Engineer: The surface this nanobody covers is a stretch of strands and loops, with helices alongside, on a DUF2218 domain-containing protein from Alphaproteobacteria.

The target is: MLKFSADVQTTSASKYLQQLCKHFAHKVTVDYTPEEARVQFPPGRCLMLADTETLRFHCQADNEKAMPVIKDIIERHLVKFAWREELTFQWVNEIPAEAEEILLSPAFMTAPESNDQKEGAGEQAH

The starting nanobody, numbered sequentially along its chain, is: QVQLVESGGGLVQPGRSLRLSCAASGYLVRFLRRAWYRQAPGKQRELVASINSLGDTNYADSVKGRFTISRDNGKNTVYLQMNSLKPEDTAVYYCNVFGYDYWGQGTQVTVSS

A model of the two together, with the target as the first chain:
Amino acid sequence: MLKFSADVQTTSASKYLQQLCKHFAHKVTVDYTPEEARVQFPPGRCLMLADTETLRFHCQADNEKAMPVIKDIIERHLVKFAWREELTFQWVNEIPAEAEEILLSPAFMTAPESNDQKEGAGEQAH
Amino acid sequence: QVQLVESGGGLVQPGRSLRLSCAASGYLVRFLRRAWYRQAPGKQRELVASINSLGDTNYADSVKGRFTISRDNGKNTVYLQMNSLKPEDTAVYYCNVFGYDYWGQGTQVTVSS
């Protein structure tokens, strides 16, 4: 299992996140909002996060052969969508502990839908 | 490791205002949805307000028009401006990263004559 991440500086982070997710949803399981996406690739997973200045990727690949495949899928499509600007990818072979906790969760693809804009369901009272 | 610290609670008269702050550690937190919850004695904890990384907000009906959530990503801090306070707003207020088990210790707000 390999873990890797990249930050992409862009003021269009949410736009690109949504474009990537709409494209990926044709082939794989995707759950996304304008600011957060969870993508289940066959050989790994990707957590995408957007704010107003940065699009961030936190990824896991099942094996060494899957890592370059996932990187290439992300880069090829993002470069195509971002035809008006030059984006810089700087992949590193680590992820923050907070992102690892989310990315490796058994509930990765079942994150509460109410987290996006919902009221009562986000109450974690037990 | 996310740490959240609330501040700004206190004792105030009805109709007055308070501003709560929640400072957070960790770079990931600036991308995550931040929330305020409150818990009054003998009641369940309830969501008060939330704000995502794009600035979109959501409010409980009981506080709409009186409370305003905001965030400052440069300081990794979220605020709750509480205006026109009522006795029923008396509670311990907790900040949280919405959908995760990251909680502060809480700050007491007491609205009493």

How do they meet?

Analyst: Every structure and outcome here is computed, and none is measured in an experiment. The binder's CDR1 loop lies over the target strands around Leu49, CDR2 sits by target Glu35 and Asp51, and CDR3 reaches target Arg38 and Glu101.

Engineer: What comes of F31Y in CDR1 with G99L in CDR3?

Analyst: Computed binding goes down. Binder Phe31 rests against target Leu49, Ala50, Asp51, Thr54 and Arg56, while Gly99 only grazes target Asn115. The variant has no reliable placement, so either the added hydroxyl or the added bulk could be responsible.

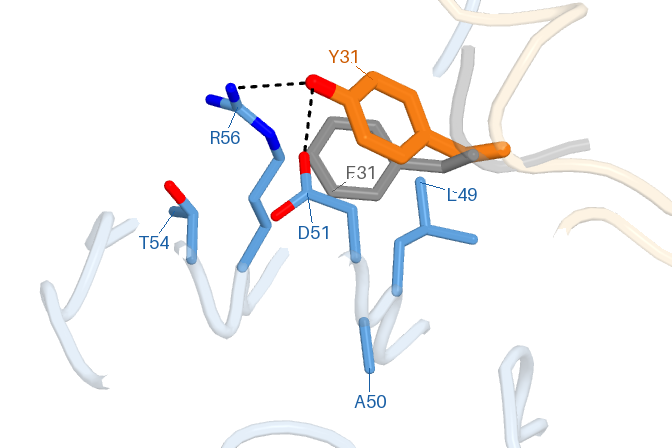
F31Y, with the old side chain gray, the new one orange, and target Leu49, Asp51 and Arg56 among the blue residues. The close-ups each come from a single predicted structure, whose polar contacts are dashed; the text counts only contacts that most of the models share.

Engineer: And L54S, in CDR2?

Analyst: It scores below the starting design, still the incumbent. Binder Leu54 fits against target Ser14, Pro34, Glu35 and Asp51. Small, polar serine probably cannot fill that space, though its own contacts are uncertain.

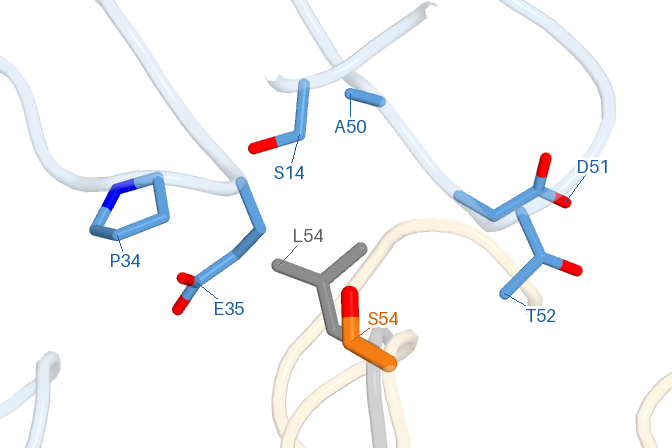
L54S laid onto the earlier pose, near target Ser14, Pro34, Glu35 and Asp51.

Engineer: How does Y100F in CDR3 fare?

Analyst: Predicted affinity is lower. Binder Tyr100 hydrogen-bonds to target Arg38 and leans on Ile102. Phenylalanine keeps the ring but lacks the hydroxyl, so that bond may matter in this version of the loop. The variant's pose is too doubtful to confirm it.

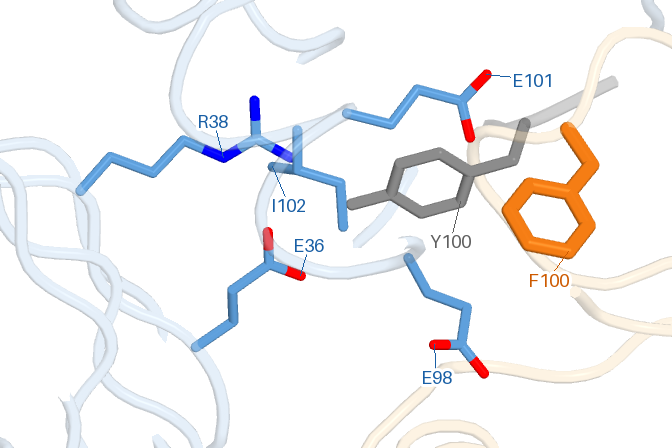
Y100F laid onto the earlier pose, near target Arg38 and Ile102.

Engineer: What about L28H in CDR1?

Analyst: It underperforms in silico. Binder Leu28 nestles against target Leu49, Glu98 and Ala99. No dependable pose emerges with histidine, whose polar ring may suit the nonpolar part of this patch less well.

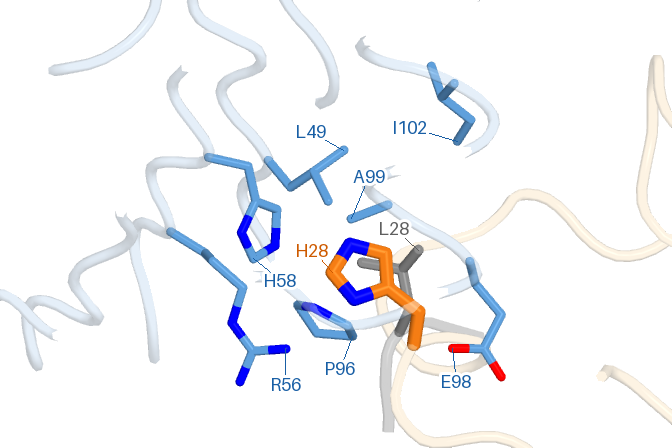
L28H beside target Leu49, Glu98 and Ala99.

Engineer: What does S53L do in CDR2?

Analyst: The modelled interface deteriorates. Binder Ser53 hydrogen-bonds to the backbone of target Ala50 and touches Asp51. A leucine side chain cannot make that bond and may crowd the spot, although where this variant sits is unresolved.

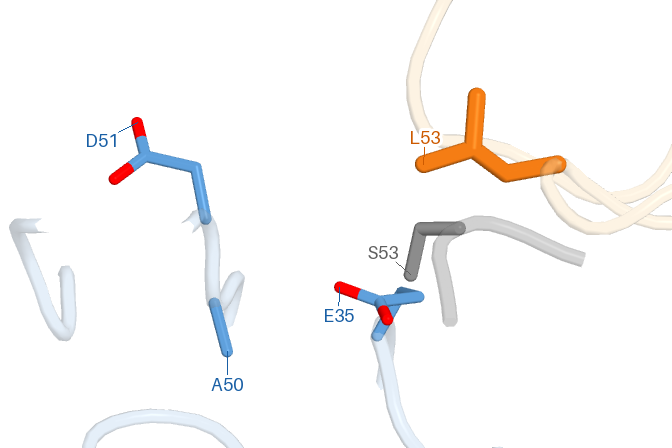
S53L beside target Glu35, Ala50 and Asp51.

Engineer: And its neighbour, N52Y?

Analyst: That scores below the incumbent. Binder Asn52 lies against target Glu35 and hydrogen-bonds to it. The variant cannot be placed with confidence, but a long aromatic side chain plausibly misses the geometry a short amide achieves.

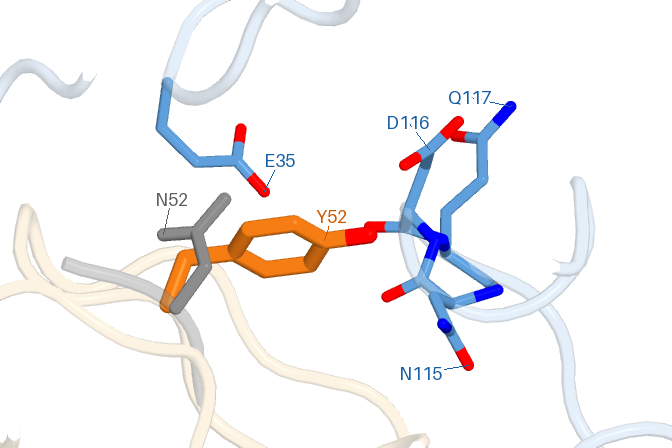
N52Y laid onto the earlier pose, near target Glu35 and Asp116.

Engineer: What happens with Y27G in CDR1?

Analyst: Computed binding goes up, making this the incumbent. Binder Tyr27 only brushes target Arg56 and Glu98, whereas Gly27 hydrogen-bonds to Glu98 through its backbone. Binder Leu32 also gains contact with target Leu49. Trading a little-used ring for glycine's flexibility may let the loop settle closer.

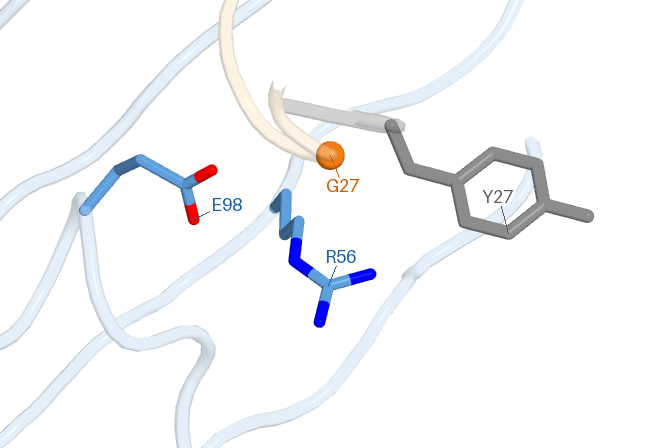
Y27G beside target Arg56 and Glu98.

Engineer: How does G99R in CDR3 compare with that?

Analyst: It outperforms the incumbent in silico and is carried forward. Binder Gly99 now just grazes target Pro112, while Arg99, in a shifted pose, forms salt bridges with target Asp31 and Glu36. Pairing with those carboxylates apparently outweighs the nearby positive charge of target Arg38.

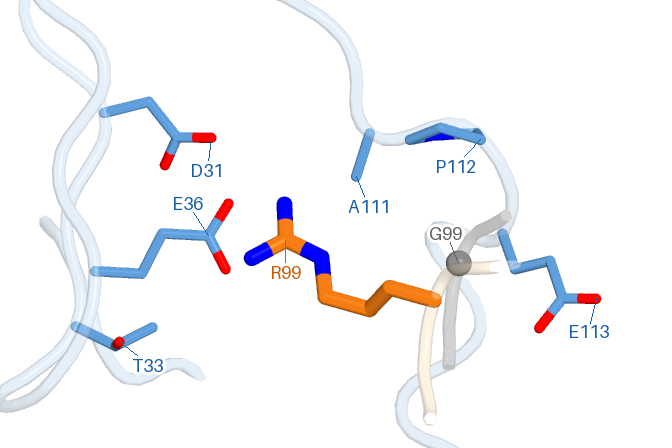
G99R beside target Asp31, Glu36 and Pro112.

Engineer: Suppose L54S comes together with R99S?

Analyst: Predicted affinity is far lower, and the pose becomes unreliable. Serine is too short to reproduce binder Leu54's packing around target Pro34, and lacks Arg99's charge for target Asp31 and Glu36. L54S is already unfavorable alone, but this round cannot apportion the loss.

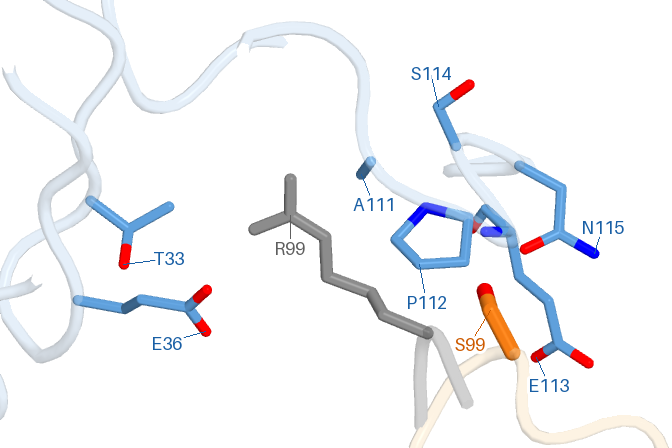
R99S laid onto the earlier pose, near target Thr33, Glu36 and Pro112.

Engineer: And L54V with N58G, both in CDR2?

Analyst: The pair scores far below the incumbent, with no trustworthy placement. Valine is hydrophobic but shorter than binder Leu54, and may not span the space between target Pro34 and Asp51. Binder Asn58 has no lasting target contact here, yet glycine could loosen the loop, so either edit may contribute.

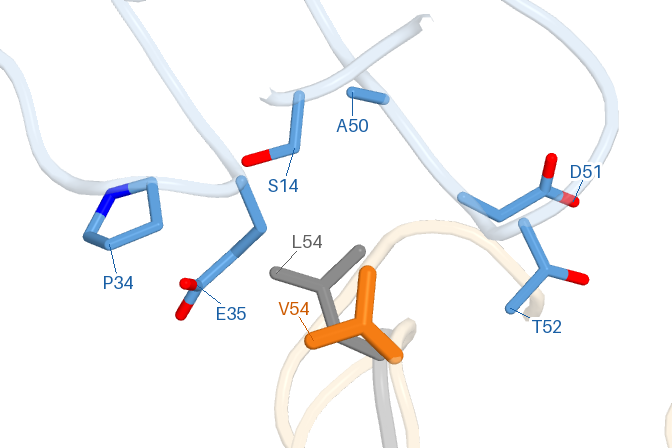
L54V beside target Ser14, Pro34, Glu35 and Asp51.

Engineer: What about G26S in CDR1 with R99F?

Analyst: Computed binding goes down. Binder Ser26 hydrogen-bonds to target Glu98, which Gly26 hardly reaches. Phe99 lies against target Arg38, Ala111 and Pro112 but forfeits the salt bridges. As the pose moves, binder Arg30 gains a hydrogen bond to target Thr54, while binder Gly27 loses its bond to Glu98 and Leu28 leaves target Leu49. The lost charge pairing is a plausible cause, though not isolated.

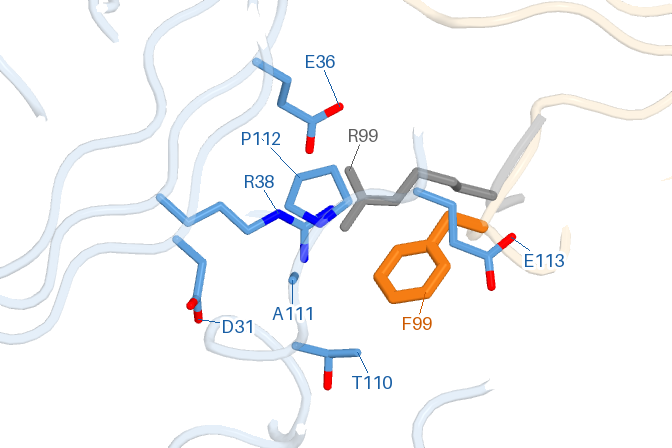
R99F beside target Asp31, Glu36, Arg38 and Pro112.

Engineer: How do N96Y and Y100F fare together in CDR3?

Analyst: The modelled interface improves, and both join the incumbent. Binder position 96 makes no steady target contact with either side chain. Phe100 gives up the bond to target Arg38 and lies along Glu98, Glu101 and Ile102 of the target helix. In the shifted pose, binder Asn73 hydrogen-bonds to target Asp51 and binder Phe98 meets target Asn115, while the bonds from binder Gly27 to target Glu98 and binder Asn52 to target Glu35 disappear. Since Y100F alone underperforms in the starting design, its effect may depend on its neighbours, or Tyr96 may offset its cost.

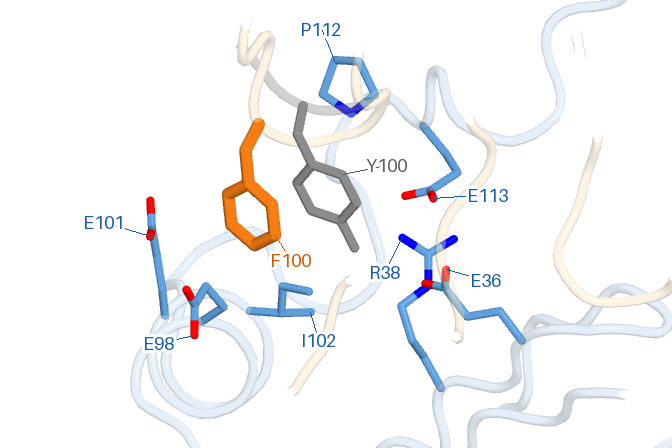
Y100F beside target Arg38, Glu98, Glu101 and Ile102.

Engineer: What does S50D in CDR2 do?

Analyst: Predicted affinity is about the same, so the incumbent stays. Neither serine nor aspartate at this binder position holds a target contact. Binder Arg30 gains a salt bridge with target Glu53, without evident benefit.

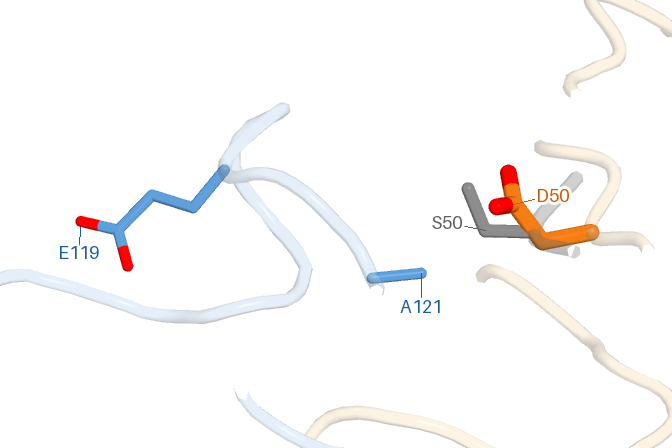
S50D with target Glu119 and Ala121.

Engineer: And R33T in CDR1?

Analyst: It scores roughly level and is not kept. Binder Arg33 rests on target Asp116, whereas Thr33 only skims target Glu35. The pose moves and binder Phe98 leaves target Asn115, suggesting these contacts are dispensable at this stage.

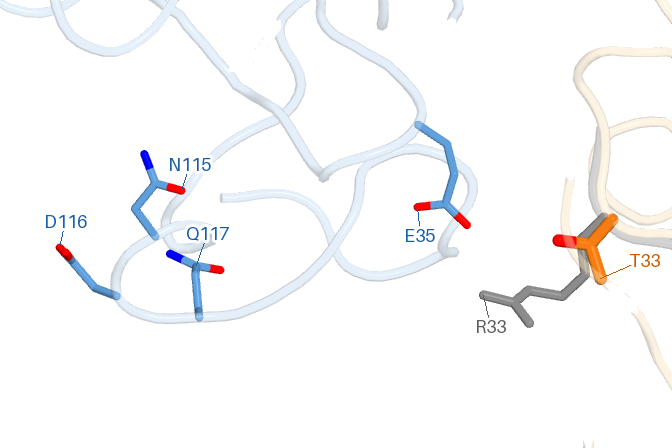
R33T near target Glu35, Asn115 and Asp116.

Engineer: What comes of Y96V in CDR3?

Analyst: It underperforms in silico. Neither side chain steadily touches the target, so direct contacts do not explain it. The pose shifts: binder Leu28 reaches target Pro96 and binder Asn52 regains its bond to Glu35, but hydrogen bonds from binder Gly27 to target Arg56 and binder Asn73 to target Asp51 vanish. Tyr96 may help shape the binder's loops.

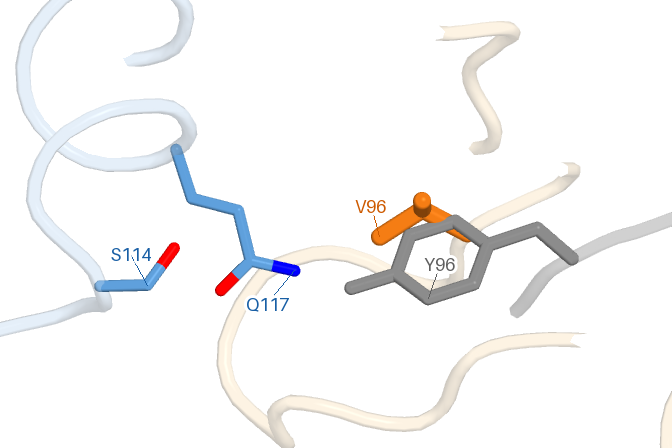
Y96V with target Ser114 and Gln117.

Engineer: How about G55N in CDR2 with F98L in CDR3?

Analyst: Predicted affinity is higher, and this becomes the incumbent. Binder Asn55 grazes target Thr52, where Gly55 has no stable contact. Leu98 lies against target Ser114 and Asp116, replacing Phe98's contact with Asn115. With the pose adjusted, binder Gly27 recovers its bond to target Glu98, and binder Leu28 adds target His58 and Pro96. Binder Asn73 loses its bond to Asp51, and Phe100 leaves target Glu98. Better seating of CDR1 may explain the gain, but neither edit can be credited alone.

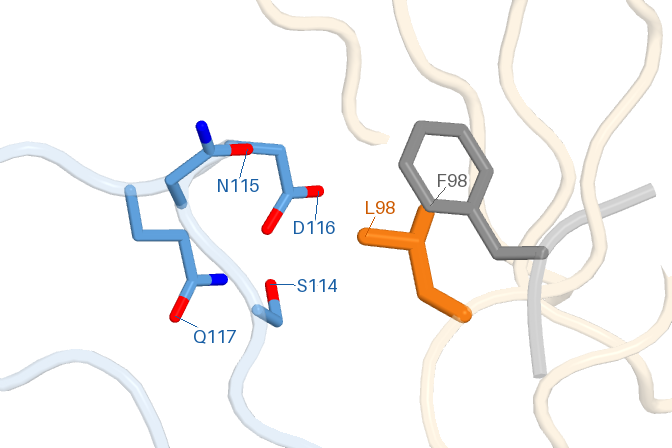
F98L beside target Ser114, Asn115 and Asp116.

Engineer: What happens with N52H in CDR2 and D101W in CDR3?

Analyst: The modelled interface deteriorates sharply. Binder His52 still touches target Glu35 but lacks Asn52's hydrogen bond. Binder Trp101 keeps Asp101's contact with target Pro112 and adds Ala107. The missing bond or the bulky indole may be costly, but these modest contact changes hardly explain so large a drop.

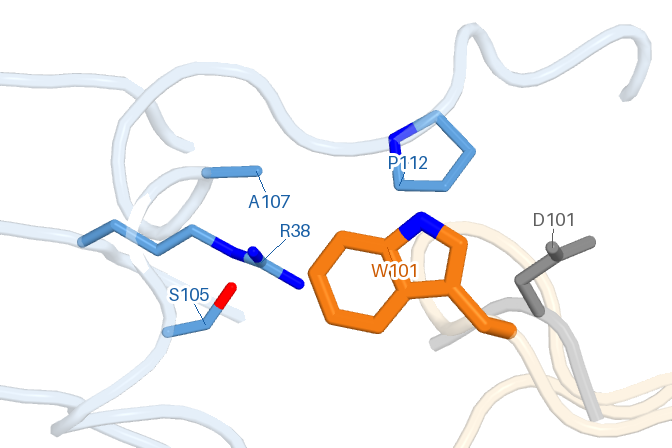
D101W beside target Arg38, Ala107 and Pro112.

Engineer: And L54G in CDR2?

Analyst: Computed binding goes down steeply. Binder Leu54's fit against target Ser14, Pro34, Glu35 and Asp51 gives way to a faint touch on Thr52. Binder Leu32 gains target Leu49, but binder Val2 leaves target Glu98, Gly27 loses its bond to target Arg56, and Leu28 leaves target His58. Leucine here seems to steady the interface well beyond its own site.

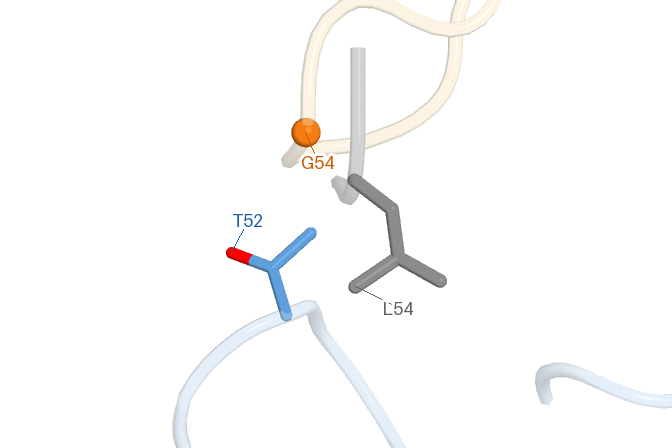
L54G near target Thr52, with the old binder laid onto the new pose.

Engineer: Which design comes out best overall?

Analyst: The one carrying Y27G, G55N, N96Y, F98L, G99R and Y100F. It scores far above the start, and its interface is predicted with confidence.

Its sequence is: QVQLVESGGGLVQPGRSLRLSCAASGGLVRFLRRAWYRQAPGKQRELVASINSLNDTNYADSVKGRFTISRDNGKNTVYLQMNSLKPEDTAVYYCYVLRFDYWGQGTQVTVSS

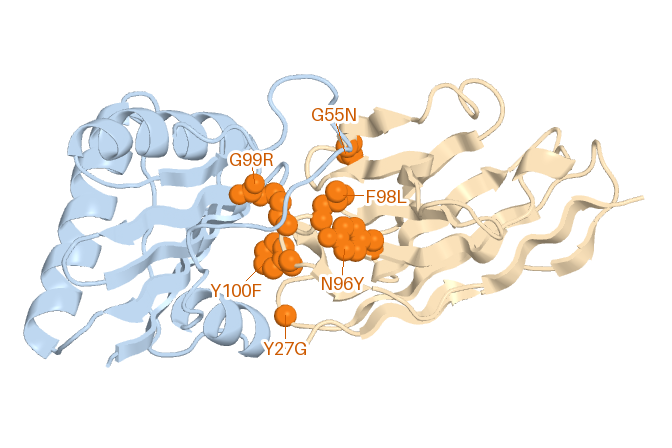
The final complex, with the target pale blue, the binder pale orange and side chains that differ from the start as orange spheres.

Engineer: So what does this target want from a binder?

Analyst: The predictions favor nonpolar packing alongside polar partners for the target's acidic residues. The clearest cases are binder Leu54, filling the site by target Pro34, and binder Arg99, pairing with target Asp31 and Glu36. In CDR1 they favor glycine at 27, whose backbone bonds to target Arg56 and Glu98, and hydrophobic Leu28 over target Leu49, where binder Phe31 also rests. In CDR2 they favor compact hydrogen-bonding side chains, Asn52 for target Glu35 and Ser53 for the backbone of target Ala50.

Binder Tyr96 is preferred to valine despite lacking steady target contact, while Asn55, Leu98 and Phe100 are supported only in combinations. The predictions argue against shrinking binder position 54, putting bulky residues at 52 or 53, placing histidine at 28, or giving up the positive charge at 99.